Nanobody mutations against the UPF0235 protein D0433_08540

The target is the bacterial UPF0235 protein D0433_08540.

Target sequence: MSGKYIAVYVHPRARQRRIALRGENRYEVWVPEAPADGAANKAVQRLLAEALTVAPSRLALIRGHTSRKKVFQLMSA

Starting nanobody, numbered sequentially along its chain: QVQLVETGGGLVQPGGSLRLSCTASGFIFSKRAMTWYRQAPGKQRELVAVINASGRIPNYTDSVRGRFTISRDNTKNMVYLQMNSLKPEDTAVYYCNVFNSNSWGQGTQVTVSS

Predicted structure:
């Protein structure tokens, strides 16, 4: 295992784009994109990447592709 | 070598304020997100706040949101934590750090007591 895990609870179809820290490696994210798997998932990845200053490619969605409860792995550079 | 020096701690009464400072060196500060952690006696170190490299996206845990403000000055390689409306449960040693790093300074003690 080469990286850390980040848990995210997602609110799709939100009125605004928002991220909130809920604990160590835990976030809640609001995105306007529909809950279609690819669109919301990509939006969450980008917002998380911006908040943590990591390249989006370093955040791999490893669990919860069709669930509001998602887990990303922060890959080593 | 990452080096982090925290200052600004002290003893304050409940409801008081403190401003913590962190001087960082040994890495490209302007390209890294920065964090504040705290550790109370007998407890694990816990994340308090995160700020991205530009300083435009701060985030806080629920216990401090609305009371603490994280900020940074990339021209001085400084991170700050403005702590308002302090409570006894905020008593801890406070540490700054680089996001996703295991290098730690000495920290600065904050004690909130009547």
């Amino acid at each position: 295992m080469s990286g850390k895990y980040i848990a995210v609870y997602v609110h799709p179809r939100a009125r605004q784009r928002r991220i909130a820290l809920r604990g160590e490696n835990r976030y809640e994210v609001w995105v306007p994109e529909a809950p279609a798997d690819g669109a919301a998932n990509k939006a969450v990845q980008r917002l998380l990447a911006e908040a943590l200053t990591v390249a989006p490619s370093r955040l791999a969605l490893i669990r919860g592709h069709t669930s509001r409860k998602k887990v990303f792995q922060l890959m080593s550079a | 070598q990452v080096q982090l020096v925290e200052t600004g701690g002290g003893l304050v009464q409940p409801g008081g304020s403190l401003r913590l400072s962190c001087t960082a060196s040994g890495f490209i500060f302007s390209k890294r997100a920065m964090t504040w952690y705290r550790q109370a006696p007998g407890k694990q170190r816990e994340l308090v706040a995160v700020i991205n490299a530009s300083g435009r996206i701060p985030n806080y845990t629920d216990s401090v949101r609305g009371r603490f403000t994280i900020s940074r000055d990339n021209t001085k390689n400084m991170v700050y934590l403005q702590m308002n409306s302090l409570k006894p449960e905020d008593t801890a040693v406070y540490y700054c750090n680089v996001f996703n790093s295991n290098s730690w300074g000495q920290g600065t003690q904050v004690t909130v007591s009547s």

All structures and outcomes here are computed, and none has been confirmed by experiment.

Step 1. What does G55A+F99Y do to the starting nanobody, which serves as the first reference?

Prediction: The modelled interaction gets stronger, and the double mutant becomes the reference. In CDR2, neither G55 nor A55 makes lasting contact with the target. In CDR3, Y99 rests against target L52 and L74 just as F99 does, keeping an aromatic ring on these hydrophobic side chains while adding a hydroxyl. Binder N59 also gains a hydrogen bond to the backbone of target L21. Because the mutations arrive together, neither can be credited alone.

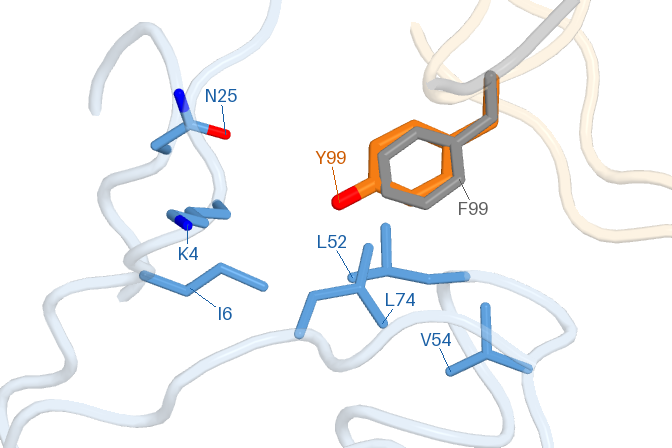
F99Y near target L52, V54 and L74, with the old side chain in gray, the new one in orange and target residues in blue. Only one of the repeated predictions is pictured each time, with dashes for its possible hydrogen bonds; the text goes by what most predictions agree on, which may be fewer bonds.

Step 2. How does I57R, which puts a positive charge into CDR2, compare with the reference?

Prediction: It ranks far worse and is dropped. Binder I57 lies against E50 and A51 on a target helix. Arginine keeps those contacts and adds a salt bridge to E50, but binder N59 loses its hydrogen bond to the target L21 backbone. The new charge pair may be too little to repay that loss and the cost of confining a long, flexible side chain.

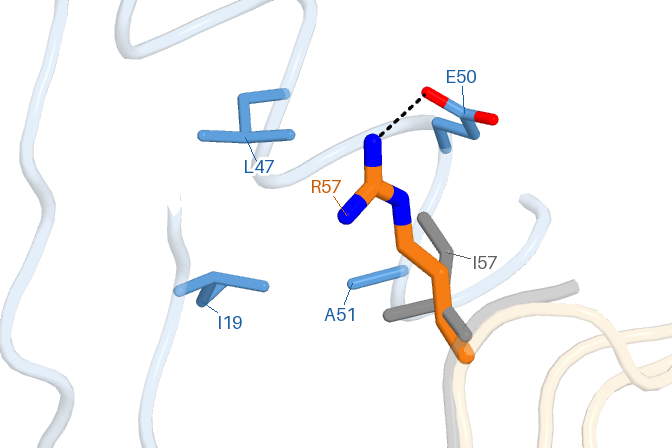
I57R beside target I19, L47, E50 and A51.

Step 3. What happens when Y99I swaps a CDR3 ring for a branched aliphatic side chain?

Prediction: The calculation strongly disfavors it, so Y99 stays. Tyrosine covers target L52 and L74, whereas the isoleucine variant cannot be placed reliably on the target. Its contacts are therefore unknown, but the result suggests that hydrophobicity alone is not enough at this position.

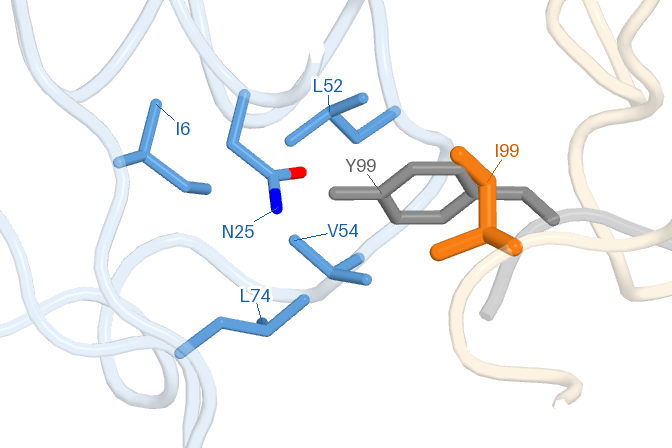
Y99I with target L52, V54 and L74.

Step 4. What is the effect of I57K+S101R, which adds positive charges to CDR2 and CDR3?

Prediction: This is a much poorer predicted binder, and neither mutation is kept. Lysine gives up the contacts that I57 makes with target E50 and A51 and finds no stable replacement. Binder position 101 has no regular partner as either serine or arginine. Lost packing against the helix is a plausible cause, although a cost from S101R cannot be excluded.

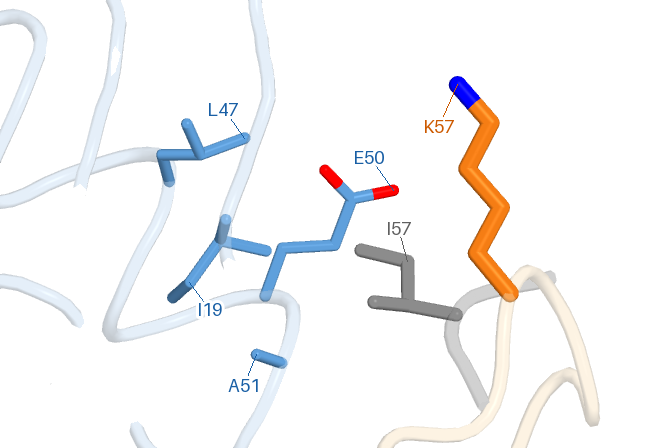
I57K near target I19, L47, E50 and A51.

Step 5. How does the design fare with an aromatic ring in CDR2, through I57Y?

Prediction: It ranks about the same, and the reference keeps I57. Tyrosine preserves the contacts with target E50 and A51 and also reaches target I19 and L47. These hydrophobic side chains are reasonable partners for a ring, yet touching more of the target brings no net predicted gain.

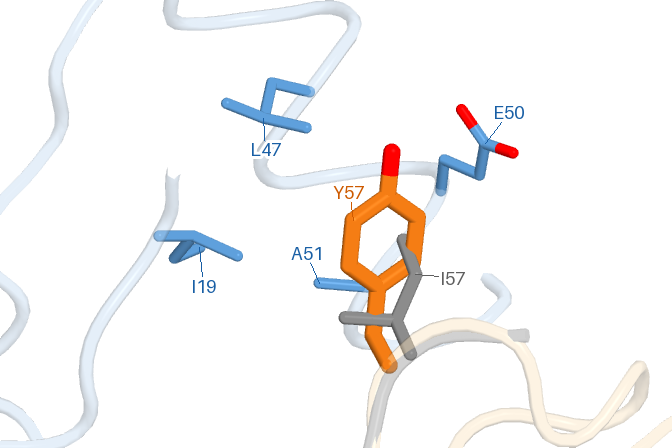
I57Y among target I19, L47, E50 and A51.

Step 6. What follows from Y99V, which places a small hydrophobic side chain in CDR3?

Prediction: The modelled interaction gets much weaker, and the reference is unchanged. In place of a complex with Y99 seated on target L52 and L74, the calculation finds no dependable arrangement. Valine and isoleucine both branch close to the backbone and lack the reach and flat face of phenylalanine or tyrosine, so this site probably calls for an aromatic ring.

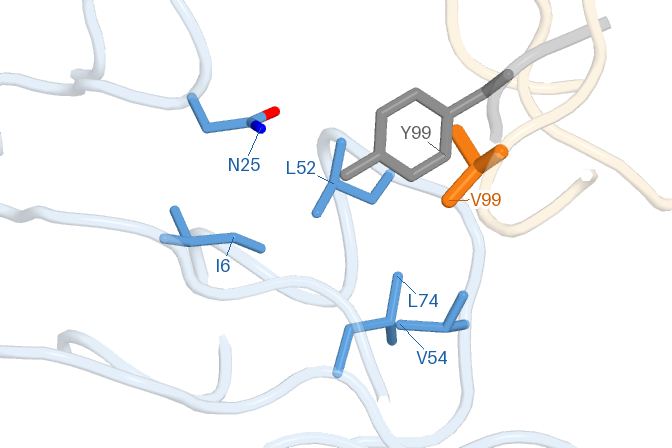
Y99V with target L52, V54 and L74.

Step 7. How does N52R, a longer and charged side chain in CDR2, affect the complex?

Prediction: It is predicted to destabilize the complex greatly and is set aside. Binder N52 hydrogen bonds to the backbone of target E50 and sits against target A51. With arginine, the binding geometry becomes uncertain. A bond to the backbone demands a particular distance and angle, which the short amide may meet more easily than arginine can.

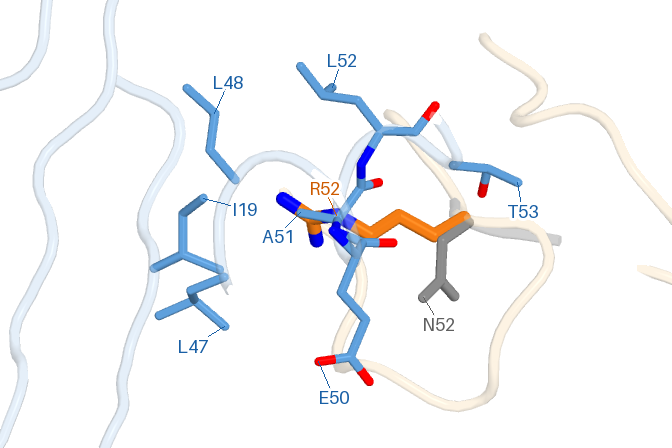
N52R, laid onto the reference pose, near target E50, A51, L52 and T53.

Step 8. What does N52G+N100W do, removing a side chain in CDR2 and enlarging one in CDR3?

Prediction: The pair ranks far worse and is not carried forward. In the reference, binder N52 bonds to the target E50 backbone and binder N100 touches target L74. The variant yields no trustworthy placement for comparison. Glycine cannot supply the amide and tryptophan may be too bulky, but their effects cannot be separated.

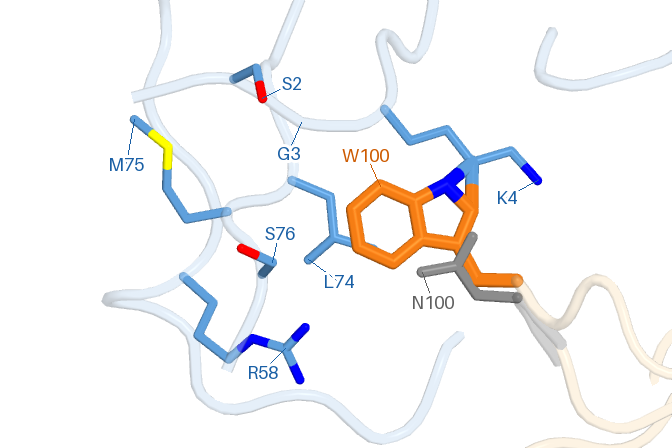
N100W near target K4, R58 and L74.

Step 9. Where does I57L, an exchange of isomers in CDR2, rank?

Prediction: The modelled interaction is essentially unchanged, and I57 remains. Leucine meets target E50 and A51, as isoleucine does. This stretch of helix appears to accept a medium-sized nonpolar side chain with either branching pattern.

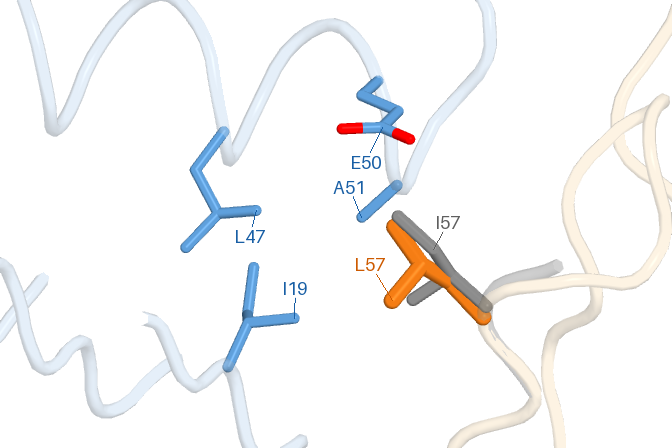
I57L beside target I19, L47, E50 and A51.

Step 10. What happens when N59D turns a CDR2 amide into a carboxylate?

Prediction: The variant is a far poorer predicted binder and is discarded. Binder N59 touches target L21, on a strand, and hydrogen bonds to its backbone. The aspartate variant has no well-defined position on the target. Although similar in shape, aspartate cannot donate a hydrogen bond from its side chain and costs more to remove from water, and either difference could matter.

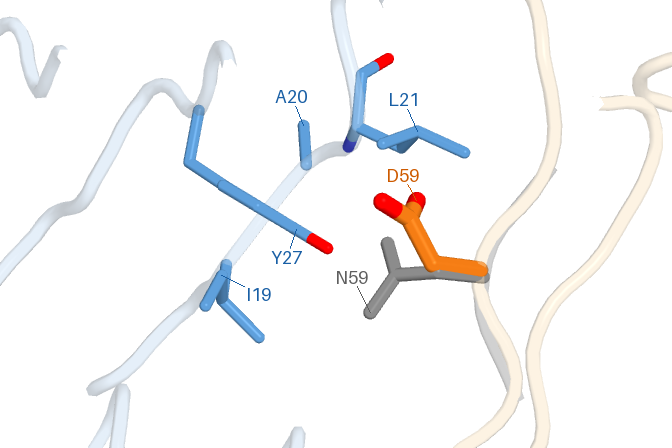
N59D, superimposed on the reference pose, with target I19, A20, L21 and Y27.

Step 11. How does the calculation treat I57F in CDR2?

Prediction: It disfavors the mutation, so isoleucine stays. Phenylalanine retains the contacts with target E50 and A51 and extends to target I19 and L47, while binder N59 gains a hydrogen bond to the I19 backbone. These contacts do not explain the decline, especially as tyrosine touches the same residues without a penalty.

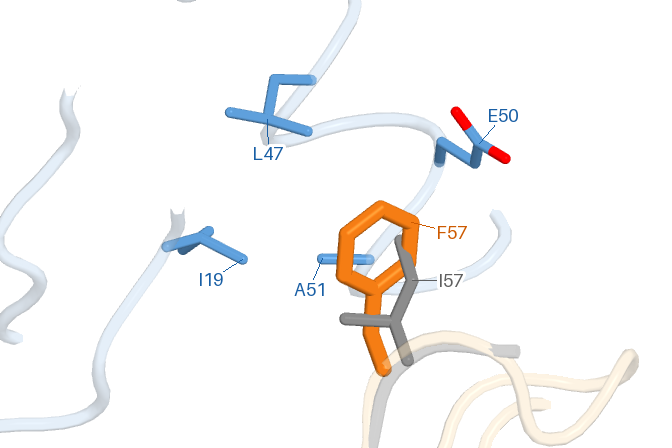
I57F among target I19, L47, E50 and A51.

Step 12. What comes of N52Y, which replaces a CDR2 amide with a phenol ring?

Prediction: The modelled interaction weakens sharply, and N52 is retained. The variant cannot be positioned with confidence, leaving no clear counterpart to the asparagine's contacts with target E50 and A51. Every replacement tried at binder position 52 fares badly, though glycine is seen only in a pair. This points to a need for the size and hydrogen bonding of asparagine.

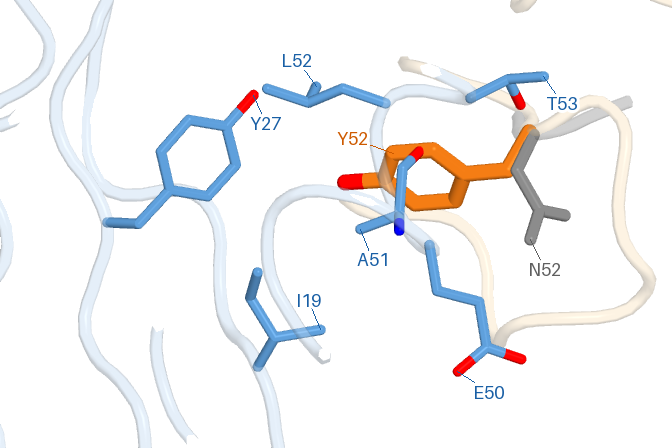
N52Y, overlaid on the reference pose, near target E50, A51, L52 and T53.

Step 13. What is the result of A53H, which trades a methyl group for an imidazole-bearing side chain in CDR2?

Prediction: It ranks worse, and the reference keeps alanine. Binder A53 lies against target T53, in a loop, and bonds to it through its own backbone. Histidine keeps both interactions and adds another hydrogen bond to T53, so the contacts do not account for the result. The larger, more polar side chain may be harder to accommodate.

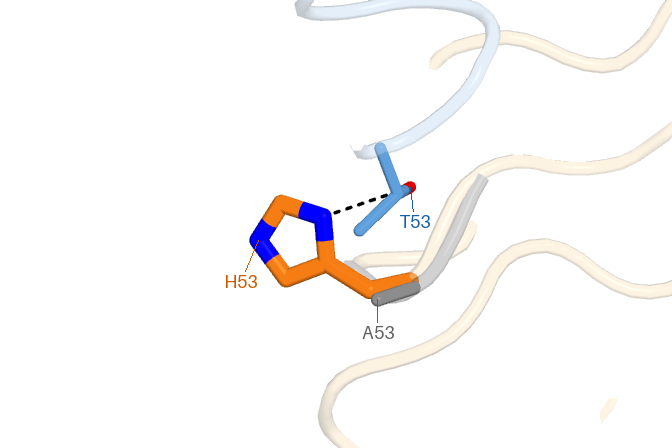
A53H next to target T53.

Step 14. How does N100E, which brings a negative charge to CDR3, affect the complex?

Prediction: It is predicted to stabilize the complex and joins G55A+F99Y in the reference. Like asparagine, glutamate touches target L74, but it also forms a salt bridge with R58 on a target helix. Neighboring binder Y99 gains contact with target V54. The longer, acidic side chain probably helps by pairing with the arginine while preserving the existing packing.

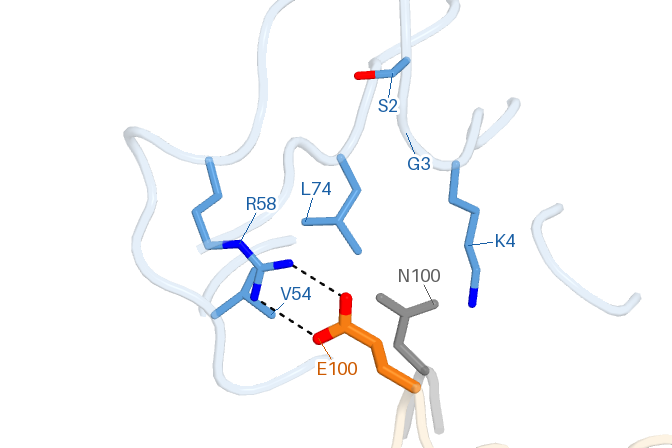
N100E with target K4, V54, R58 and L74.

Step 15. What does E100Y do at the same CDR3 position?

Prediction: It ranks far below the reference, so E100 stays. Tyrosine contacts target K4 and L74, but the salt bridge to target R58 disappears, as does the contact between binder Y99 and target V54. Losing both features gained with glutamate supports the inference that a matching charge is worth more here than aromatic bulk.

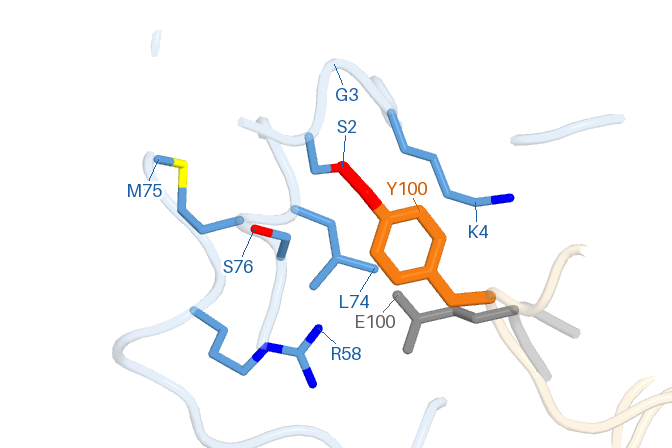
E100Y near target K4, R58 and L74.

Step 16. How does N59T, a small, neutral, branched side chain in CDR2, fare?

Prediction: The variant is a better predicted binder and becomes the reference. Binder N59 touches target A20 and L21 and bonds to the L21 backbone, whereas T59 leans against target I19. Binder R65 also loses its hydrogen bond to the L21 backbone, and binder Y99 gains contact with target K4. Those backbone bonds thus seem dispensable. Threonine's methyl group may suit the nonpolar I19, and aspartate's problem may lie more in its charge than in a missing bond.

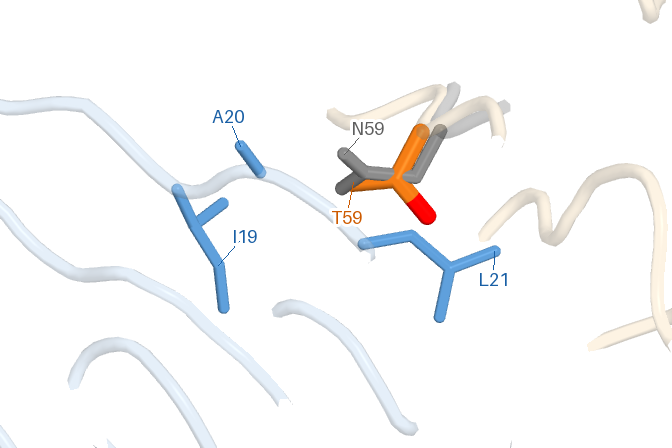
N59T beside target I19, A20 and L21.

The best design overall carries G55A+N59T+F99Y+N100E and ranks far better than the starting nanobody, with a confidently predicted interface.

Final sequence: QVQLVETGGGLVQPGGSLRLSCTASGFIFSKRAMTWYRQAPGKQRELVAVINASARIPTYTDSVRGRFTISRDNTKNMVYLQMNSLKPEDTAVYYCNVYESNSWGQGTQVTVSS

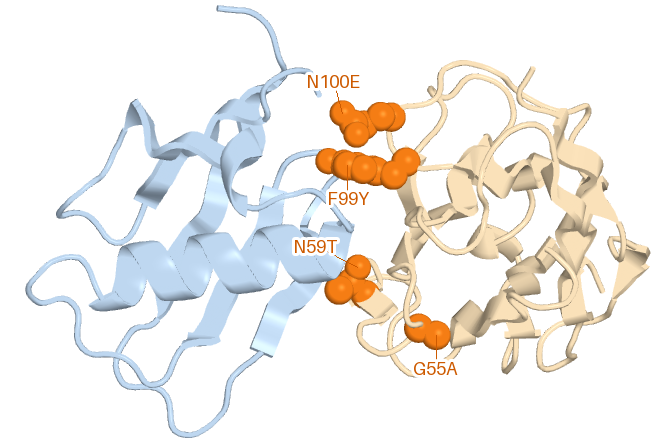
The whole final complex, with the target in pale blue, the binder in pale orange and the side chains that differ from the start as orange spheres.

For this target, the predictions favor a CDR3 with an aromatic residue at 99 and an acidic one at 100. In the final model, Y99 covers target L52, V54 and L74 and both touches and hydrogen bonds to target K4, while E100 pairs with target R58. In CDR2, they favor asparagine at 52 for the target E50 backbone, a small residue at 53 beside target T53, isoleucine, leucine or tyrosine at 57 against target E50 and A51, and neutral threonine at 59 against target I19.

Unmutated binder residues complete the modelled interface, although their importance is untested. A33 meets target L52, Y37 hydrogen bonds to target E24, and L47 and T61 touch target L21. Binder R56 and D62 form salt bridges with target E50 and R22, respectively.

The predictions argue against replacing binder N52, and against histidine at 53, positive charge or phenylalanine at 57, aspartate at 59, isoleucine or valine at 99, and tyrosine at 100. Extra contacts alone are a poor guide, since I57R, I57F and A53H each add some and still rank worse.